# Side-chain changes in a minibinder against Acinetobacter glyoxalase

The target is glyoxalase from Acinetobacter.

Target sequence: MSKDLGPICQNGYIVKDIEKAMNEWIALGVGPWFYVENAILDNFKYKGQPHNIEMKVALANSGDVQIELIQQTNDAPSMYQDFLKSGREGFQHVAYWTEDYDAAYQYLQDKGYDVVHEGQIGGPQGRMAYFDSEYAIGIALEISELAGSKKQIFDYIKKASVGWNGSKPIRKL

Starting binder sequence: MAPEQEMRILFNMMEYMKDEGPLFAQSKELYREFAKIVLDLQKKHGVPPGITKEMVEAFLEAAR

Predicted complex (target, then binder):
């Protein structure tokens, strides 16, 4: 059994206006932002039921921690909609990146957390899951499989943040 | 994500990498890895509009 999940790698924010949010972070010196206007998750399930979620996603590193901004653009049921309906916007989840997804998944289930989101981005090895940890620790936990092109993309996003001089602050992908 | 979207994301990232001067010089290995991934995806799933094999190979050559 894994003894821990390693470090938190990403702080995730649910926002109503992702371009405004990116600009606020840019004003604090965080960037450059890599922005996907229509991110699609394969095999997405919310509470075990398949749904077609559509969202805008923006990523930038602040040192070793990636800041993720998510704006859902359709009405599909999701944790993101639940968060907004509760009257909240902002910091919603932290993510652990893992090369042993099955072990990380089992670890959180063994701790008594239920999966709420699961799906894939970047092919079958790009799995992610969100767990219902908020009632216990105040924040939702995500595990994300770090493999293939996702690893390479995340490596570059971090590299681009080192010594960034403010140029080309929003980079559409 | 669909293989076509993955190829476009990687291609667009390589465009930004090429335009960043000092960062490009320090990231050539990563740049080559992106190009290889795109070439492999093109081989498996076909060549999408606007991202020719020749364009990706030219990026790979620029990183030598």
């Amino acid at each position: 059994m894994s003894k821990d999940l390693g470090p938190i790698c990403q702080n995730g924010y649910i926002v109503k206006d992702i371009e405004k949010a990116m600009n606020e972070w840019i004003a604090l010196g965080v960037g450059p932002w890599f922005y996907v206007e229509n991110a699609i998750l394969d095999n997405f399930k919310y509470k075990g039921q398949p749904h077609n979620i559509e969202m805008k996603v923006a990523l930038a590193n602040s040192g070793d921690v990636q800041i993720e901004l998510i704006q859902q653009t359709n009405d599909a049921p999701s944790m993101y909609q639940d968060f907004l309906k509760s009257g909240r916007e902002g910091f919603q989840h932290v993510a652990y990146w893992t090369e042993d997804y099955d072990a990380a998944y089992q670890y959180l289930q063994d701790k008594g957390y239920d999966v709420v989101h699961e799906g894939q981005i970047g092919g079958p090895q790009g799995r992610m899951a969100y767990f219902d940890s908020e009632y216990a620790i105040g924040i939702a936990l995500e595990i994300s499989e770090l493999a293939g092109s996702k690893k390479q993309i995340f490596d570059y996003i971090k590299k681009a943040s080192v010594g960034w001089n403010g140029s080309k602050p929003i980079r559409k992908l | 994500m669909a293989p076509e979207q993955e190829m476009r994301i990687l291609f667009n990232m390589m465009e930004y990498m090429k335009d960043e001067g000092p960062l490009f010089a320090q990231s050539k290995e990563l740049y080559r890895e992106f190009a290889k991934i795109v070439l492999d995806l093109q081989k498996k799933h076909g060549v999408p509009p606007g991202i020719t094999k020749e364009m990706v190979e030219a990026f790979l050559e620029a990183a030598r």

All structures and binding effects described here come from computation, not experiment.

## 1. p.Met1Trp

The change p.Met1Trp is predicted to be neutral, so the starting binder remains the current lead. Tryptophan keeps methionine's backbone hydrogen bond to target Asp42 and its contact with Gly122. It also reaches target Ile121, but the extra contact at the binder's tip brings no evident benefit.

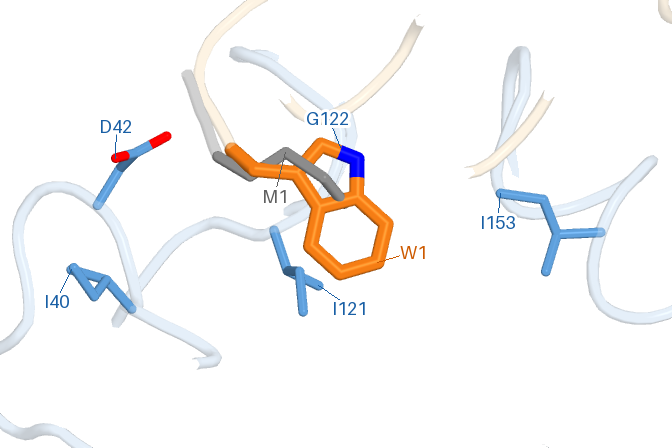
The p.Met1Trp site, with the old side chain gray, the new one orange, and target residues including Asp42, Ile121 and Gly122 blue. Only one of the repeated predictions is pictured each time, with dashes for its possible hydrogen bonds; the discussion ignores those that don't recur across predictions.

## 2. p.Tyr16Thr

In helix 1, p.Tyr16Thr is expected to enhance affinity and is carried forward. Threonine still rests against target Arg171 but gives up tyrosine's hydrogen bond to the Lys172 backbone. Binder Asp19 and Gln26 gain backbone hydrogen bonds to target Lys168 and Lys159, respectively, so a smaller residue may let the binder settle more comfortably.

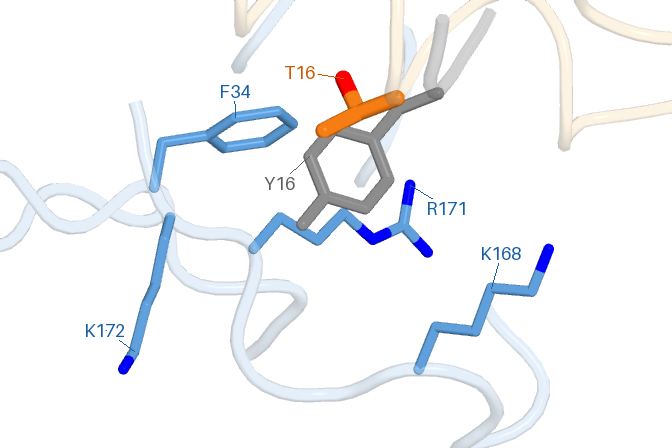
The change p.Tyr16Thr beside target Phe34, Lys168, Arg171 and Lys172.

## 3. p.Leu30Phe

Predicted affinity is about the same with p.Leu30Phe in helix 2, and leucine stays. The ring keeps contact with target Tyr156 and trades Gln152 for Asp155 and Lys159. Binder Leu23 meanwhile loses target Tyr156 and Ala160, suggesting that gains and losses cancel.

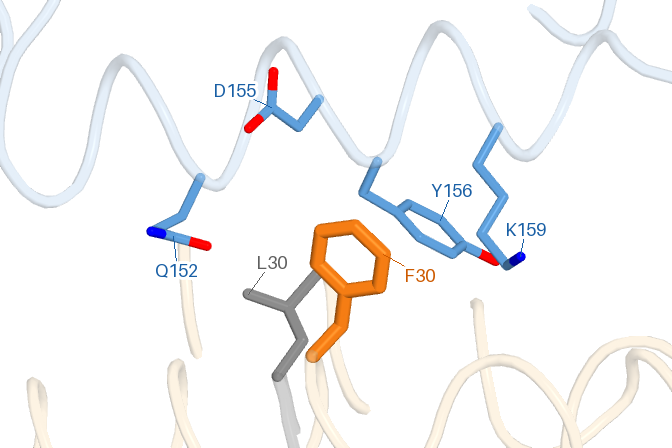
Target Gln152, Asp155, Tyr156 and Lys159 around p.Leu30Phe.

## 4. p.Met13Phe

The p.Met13Phe mutant shows a large predicted loss and is set aside. From helix 1, methionine reaches a hydrophobic cluster of target Phe34, Ile153, Tyr156 and Leu173. Phenylalanine meets all of these and adds Ile157, but its rigid ring probably fits poorly where a flexible chain can adapt.

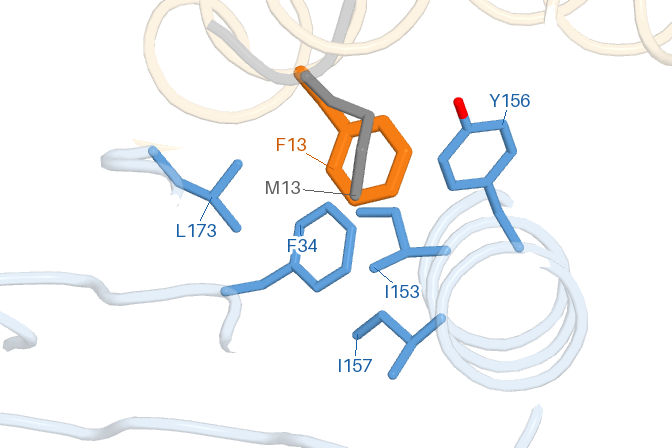
The change p.Met13Phe among target Phe34, Ile153, Tyr156, Ile157 and Leu173.

## 5. p.Met17Tyr

One helical turn along, p.Met17Tyr is predicted to destabilize the complex severely, and methionine is retained. The original side chain lies against target Tyr156. Tyrosine cannot be placed reliably in the model, so crowding is only a possible explanation.

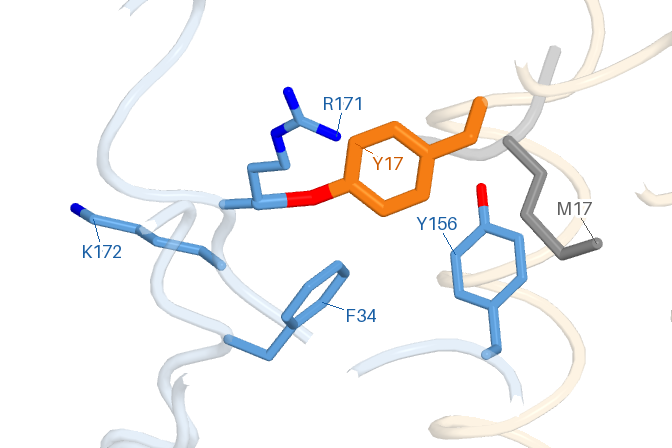
The p.Met17Tyr site with target Phe34, Tyr156, Arg171 and Lys172.

## 6. p.Phe34Met

In the binder's helix 2, p.Phe34Met brings a predicted gain, and this mutant becomes the current lead. Phenylalanine contacts target Gln152 and Ile153, whereas methionine keeps only Gln152. Binder Ser27 now meets target Tyr156, and binder Leu30 meets target Asp155, so the flexible replacement may help its neighbors sit against the target helix.

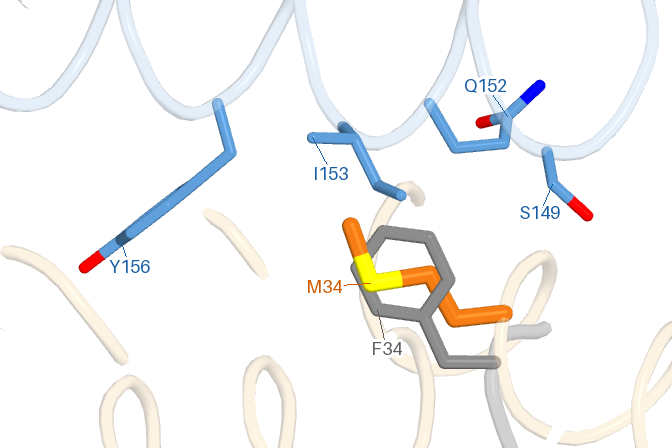
The binder change p.Phe34Met near target Gln152, Ile153 and Tyr156.

## 7. p.Thr16Ile

The change p.Thr16Ile is expected to leave affinity essentially unaltered and is not adopted. In the current lead, threonine only grazes target Phe34, Arg171 and Lys172, while isoleucine sits more firmly against Arg171. Either β-branched residue seems adequate, polar or not.

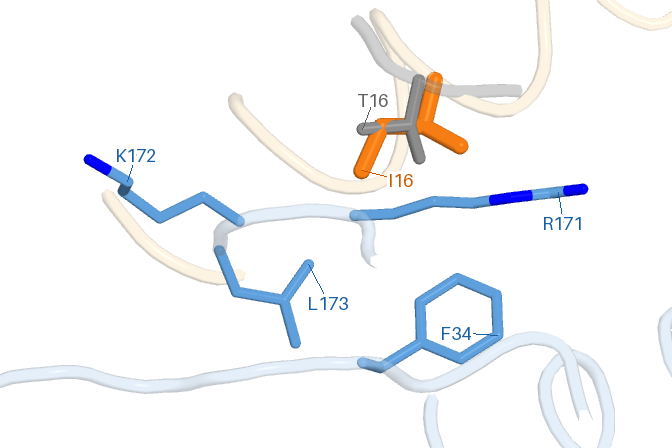
Target Phe34, Arg171, Lys172 and Leu173 around p.Thr16Ile.

## 8. p.Asp19Gln

In the loop after helix 1, p.Asp19Gln is predicted to be neutral, so aspartate stays. Both residues make a backbone hydrogen bond to target Lys168, which may explain why the side chain's charge is dispensable.

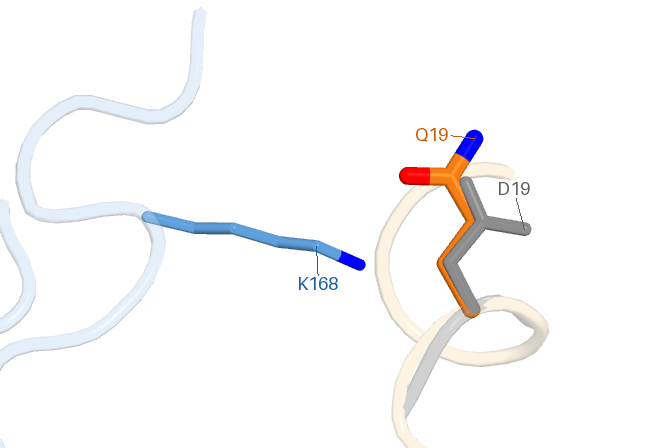
The change p.Asp19Gln beside target Lys168.

## 9. p.Glu6Thr, p.Ile9Phe and p.Ile37Gln

Together, p.Glu6Thr, p.Ile9Phe and p.Ile37Gln are expected to reduce affinity, and none is kept. Threonine loses glutamate's hydrogen bond to target Ser149 and its packing against Gly122 and Ser149. Phenylalanine touches target Val36 as well as Leu173, while binder position 37 stays at the margin. Binder Leu10 also parts from target Ser149 and Ile153. Loosening around Ser149 is a plausible cause, but no single change can be blamed.

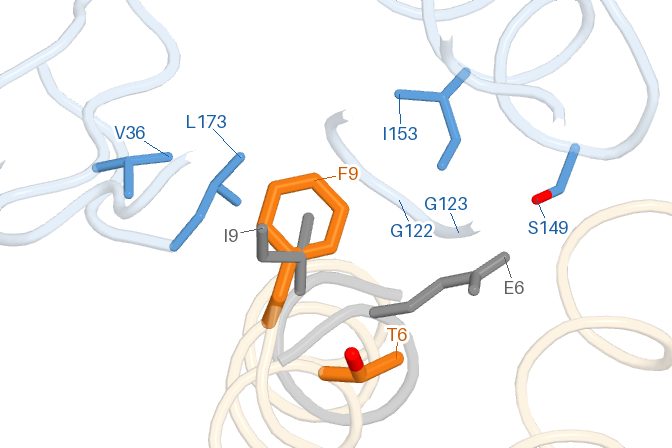
The changes p.Ile9Phe and p.Glu6Thr with target Val36, Gly122, Ser149, Ile153 and Leu173.

## 10. p.Leu10Glu

The helix 1 change p.Leu10Glu is predicted to be strongly deleterious and is dropped. Like leucine, glutamate contacts target Ser149 and Ile153, and it adds a hydrogen bond to Ser149. That bond probably cannot repay the cost of stripping water from a carboxylate beside a hydrophobic side chain.

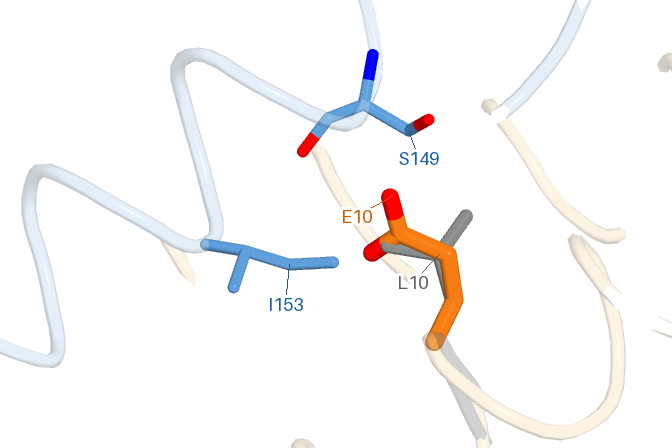
The p.Leu10Glu site with target Ser149 and Ile153.

## 11. p.Asn12Val

With p.Asn12Val, also in helix 1, the predicted loss is large, and the current lead stands. Asparagine rests against target Leu173, whereas valine merely brushes it and Lys172. Target Lys168 also loses its backbone hydrogen bond with binder Asp19 and its salt bridge with binder Glu20, hinting that the disturbance spreads into the binder's loop.

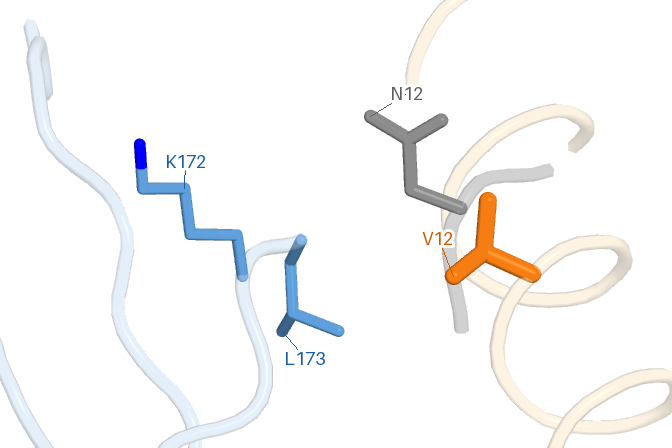
The change p.Asn12Val near target Lys172 and Leu173.

## 12. p.Glu33Lys

The charge reversal p.Glu33Lys in helix 2 is predicted to stabilize the complex and joins the current lead. Both side chains lie against target Gln152, so the contacts do not explain the gain. Longer-range electrostatics may contribute.

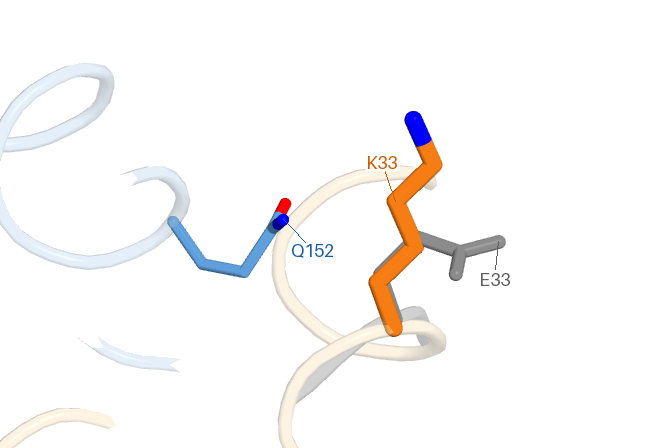
The change p.Glu33Lys beside target Gln152.

## 13. p.Met1Ser, p.Leu30Ile and p.Ala62Leu

The mutant combining p.Met1Ser, p.Leu30Ile and p.Ala62Leu shows a predicted gain, and all three changes are carried forward. Isoleucine keeps leucine's contacts with target Asp155 and Tyr156 and adds Gln152. Elsewhere, binder Gln5 gains packing against target Ile40, and binder Met34 against target Ile153. Binder positions 1 and 62, the latter in helix 3, have no lasting contact with the target before or after. Even so, the benefit cannot be assigned to isoleucine alone.

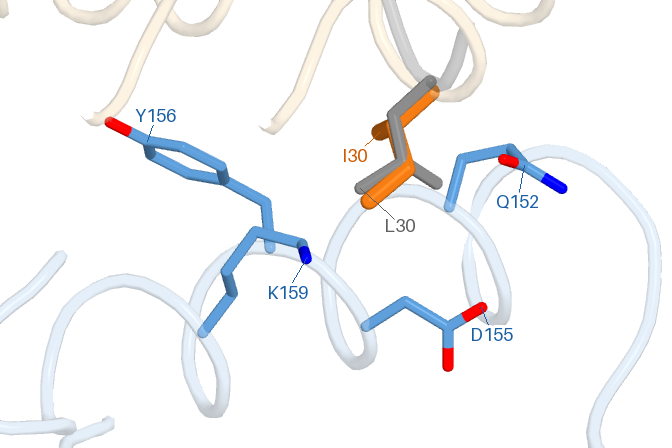
Target Gln152, Asp155, Tyr156 and Lys159 around p.Leu30Ile.

## 14. p.Ile9Asn

In helix 1, p.Ile9Asn is expected to reduce affinity, so isoleucine stays. It covers target Val36 and Leu173, while asparagine leaves both and only skims Ile153. A small polar amide appears poorly matched to this aliphatic surface.

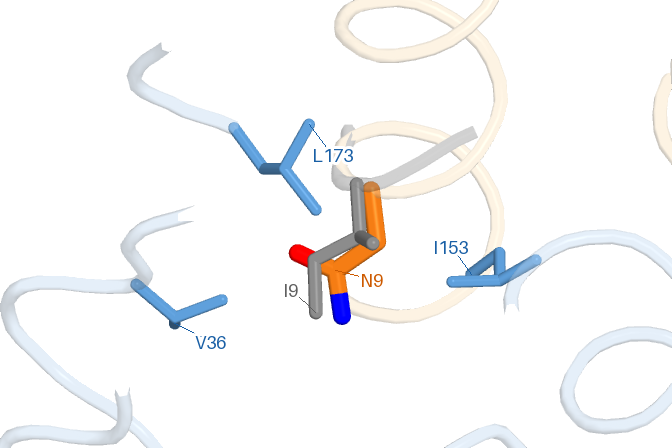
The p.Ile9Asn site with target Val36, Ile153 and Leu173.

## 15. p.Ile37Val

The conservative helix 2 change p.Ile37Val is predicted to be deleterious and is not kept. Isoleucine lightly touches target Gly148, Ser149 and Gln152, but the shorter valine reaches only Ser149. Binder Gln5 also loses its packing against target Ile40. Reach may matter here, although such faint contacts make the explanation tentative.

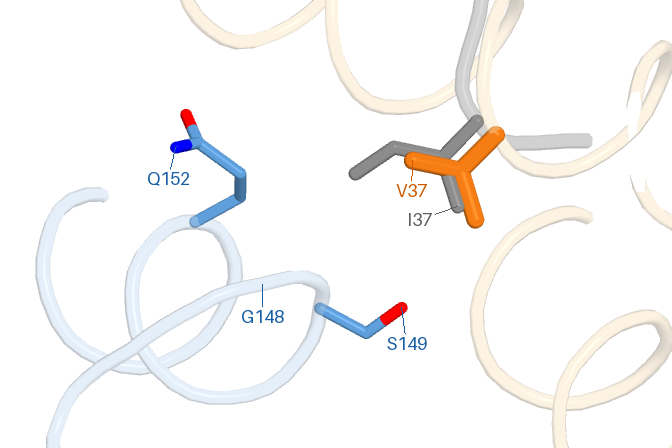
The change p.Ile37Val near target Gly148, Ser149 and Gln152.

## 16. p.Gln26Glu

For p.Gln26Glu in helix 2, no appreciable gain or loss is predicted, and glutamine remains. Both residues make only glancing contact with target Lys159, and the added negative charge yields no salt bridge.

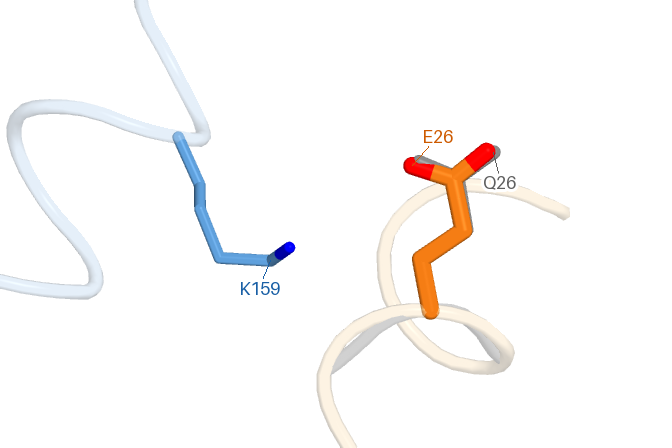
The change p.Gln26Glu beside target Lys159.

## The final design and what the target favors

The best design of the series carries p.Met1Ser, p.Tyr16Thr, p.Leu30Ile, p.Glu33Lys, p.Phe34Met and p.Ala62Leu. Its predicted gain over the starting binder is large, and its interface is modelled with confidence.

Final binder sequence: SAPEQEMRILFNMMETMKDEGPLFAQSKEIYRKMAKIVLDLQKKHGVPPGITKEMVEAFLELAR

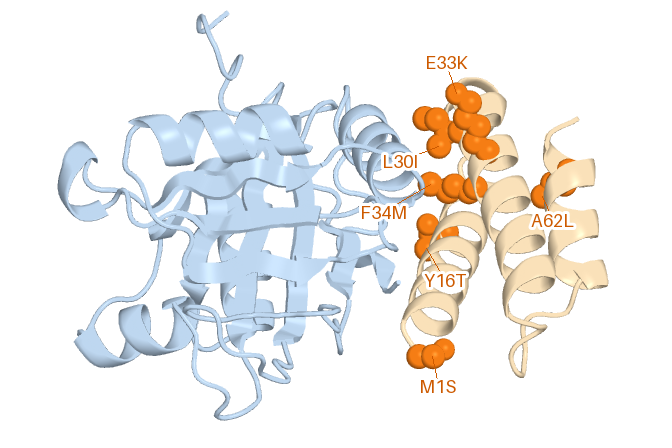
The whole final complex, with the target pale blue, the binder pale orange and side chains that differ from the start as orange spheres.

The predictions favor a hydrophobic, non-aromatic face on binder helix 1. Ile9 covers target Val36 and Leu173, Leu10 meets target Ile153, and the flexible Met13 and Met17 lie against target Tyr156. Polar binder residues border this face: Gln5 and Glu6 hydrogen-bond to the target's Ile40 backbone and Ser149, respectively, Asn12 rests on target Leu173, and Glu20 forms salt bridges with target Lys168 and Arg171. At binder position 16, threonine or isoleucine is preferred to tyrosine.

Binder helix 2 follows the target helix from Ser149 to Ala160. Here the favored design has leucine at 23, isoleucine at 30 and 37, lysine at 33 and methionine at 34. Binder positions 1, 19, 26 and 30 tolerate the alternatives tried.

The predictions argue most strongly against aromatic rings at binder positions 13 and 17, a negative charge at 10 and valine at 12, and also against asparagine at 9 and valine at 37. Across this surface, they favor side chains that match the local shape and polarity over those that simply add contacts.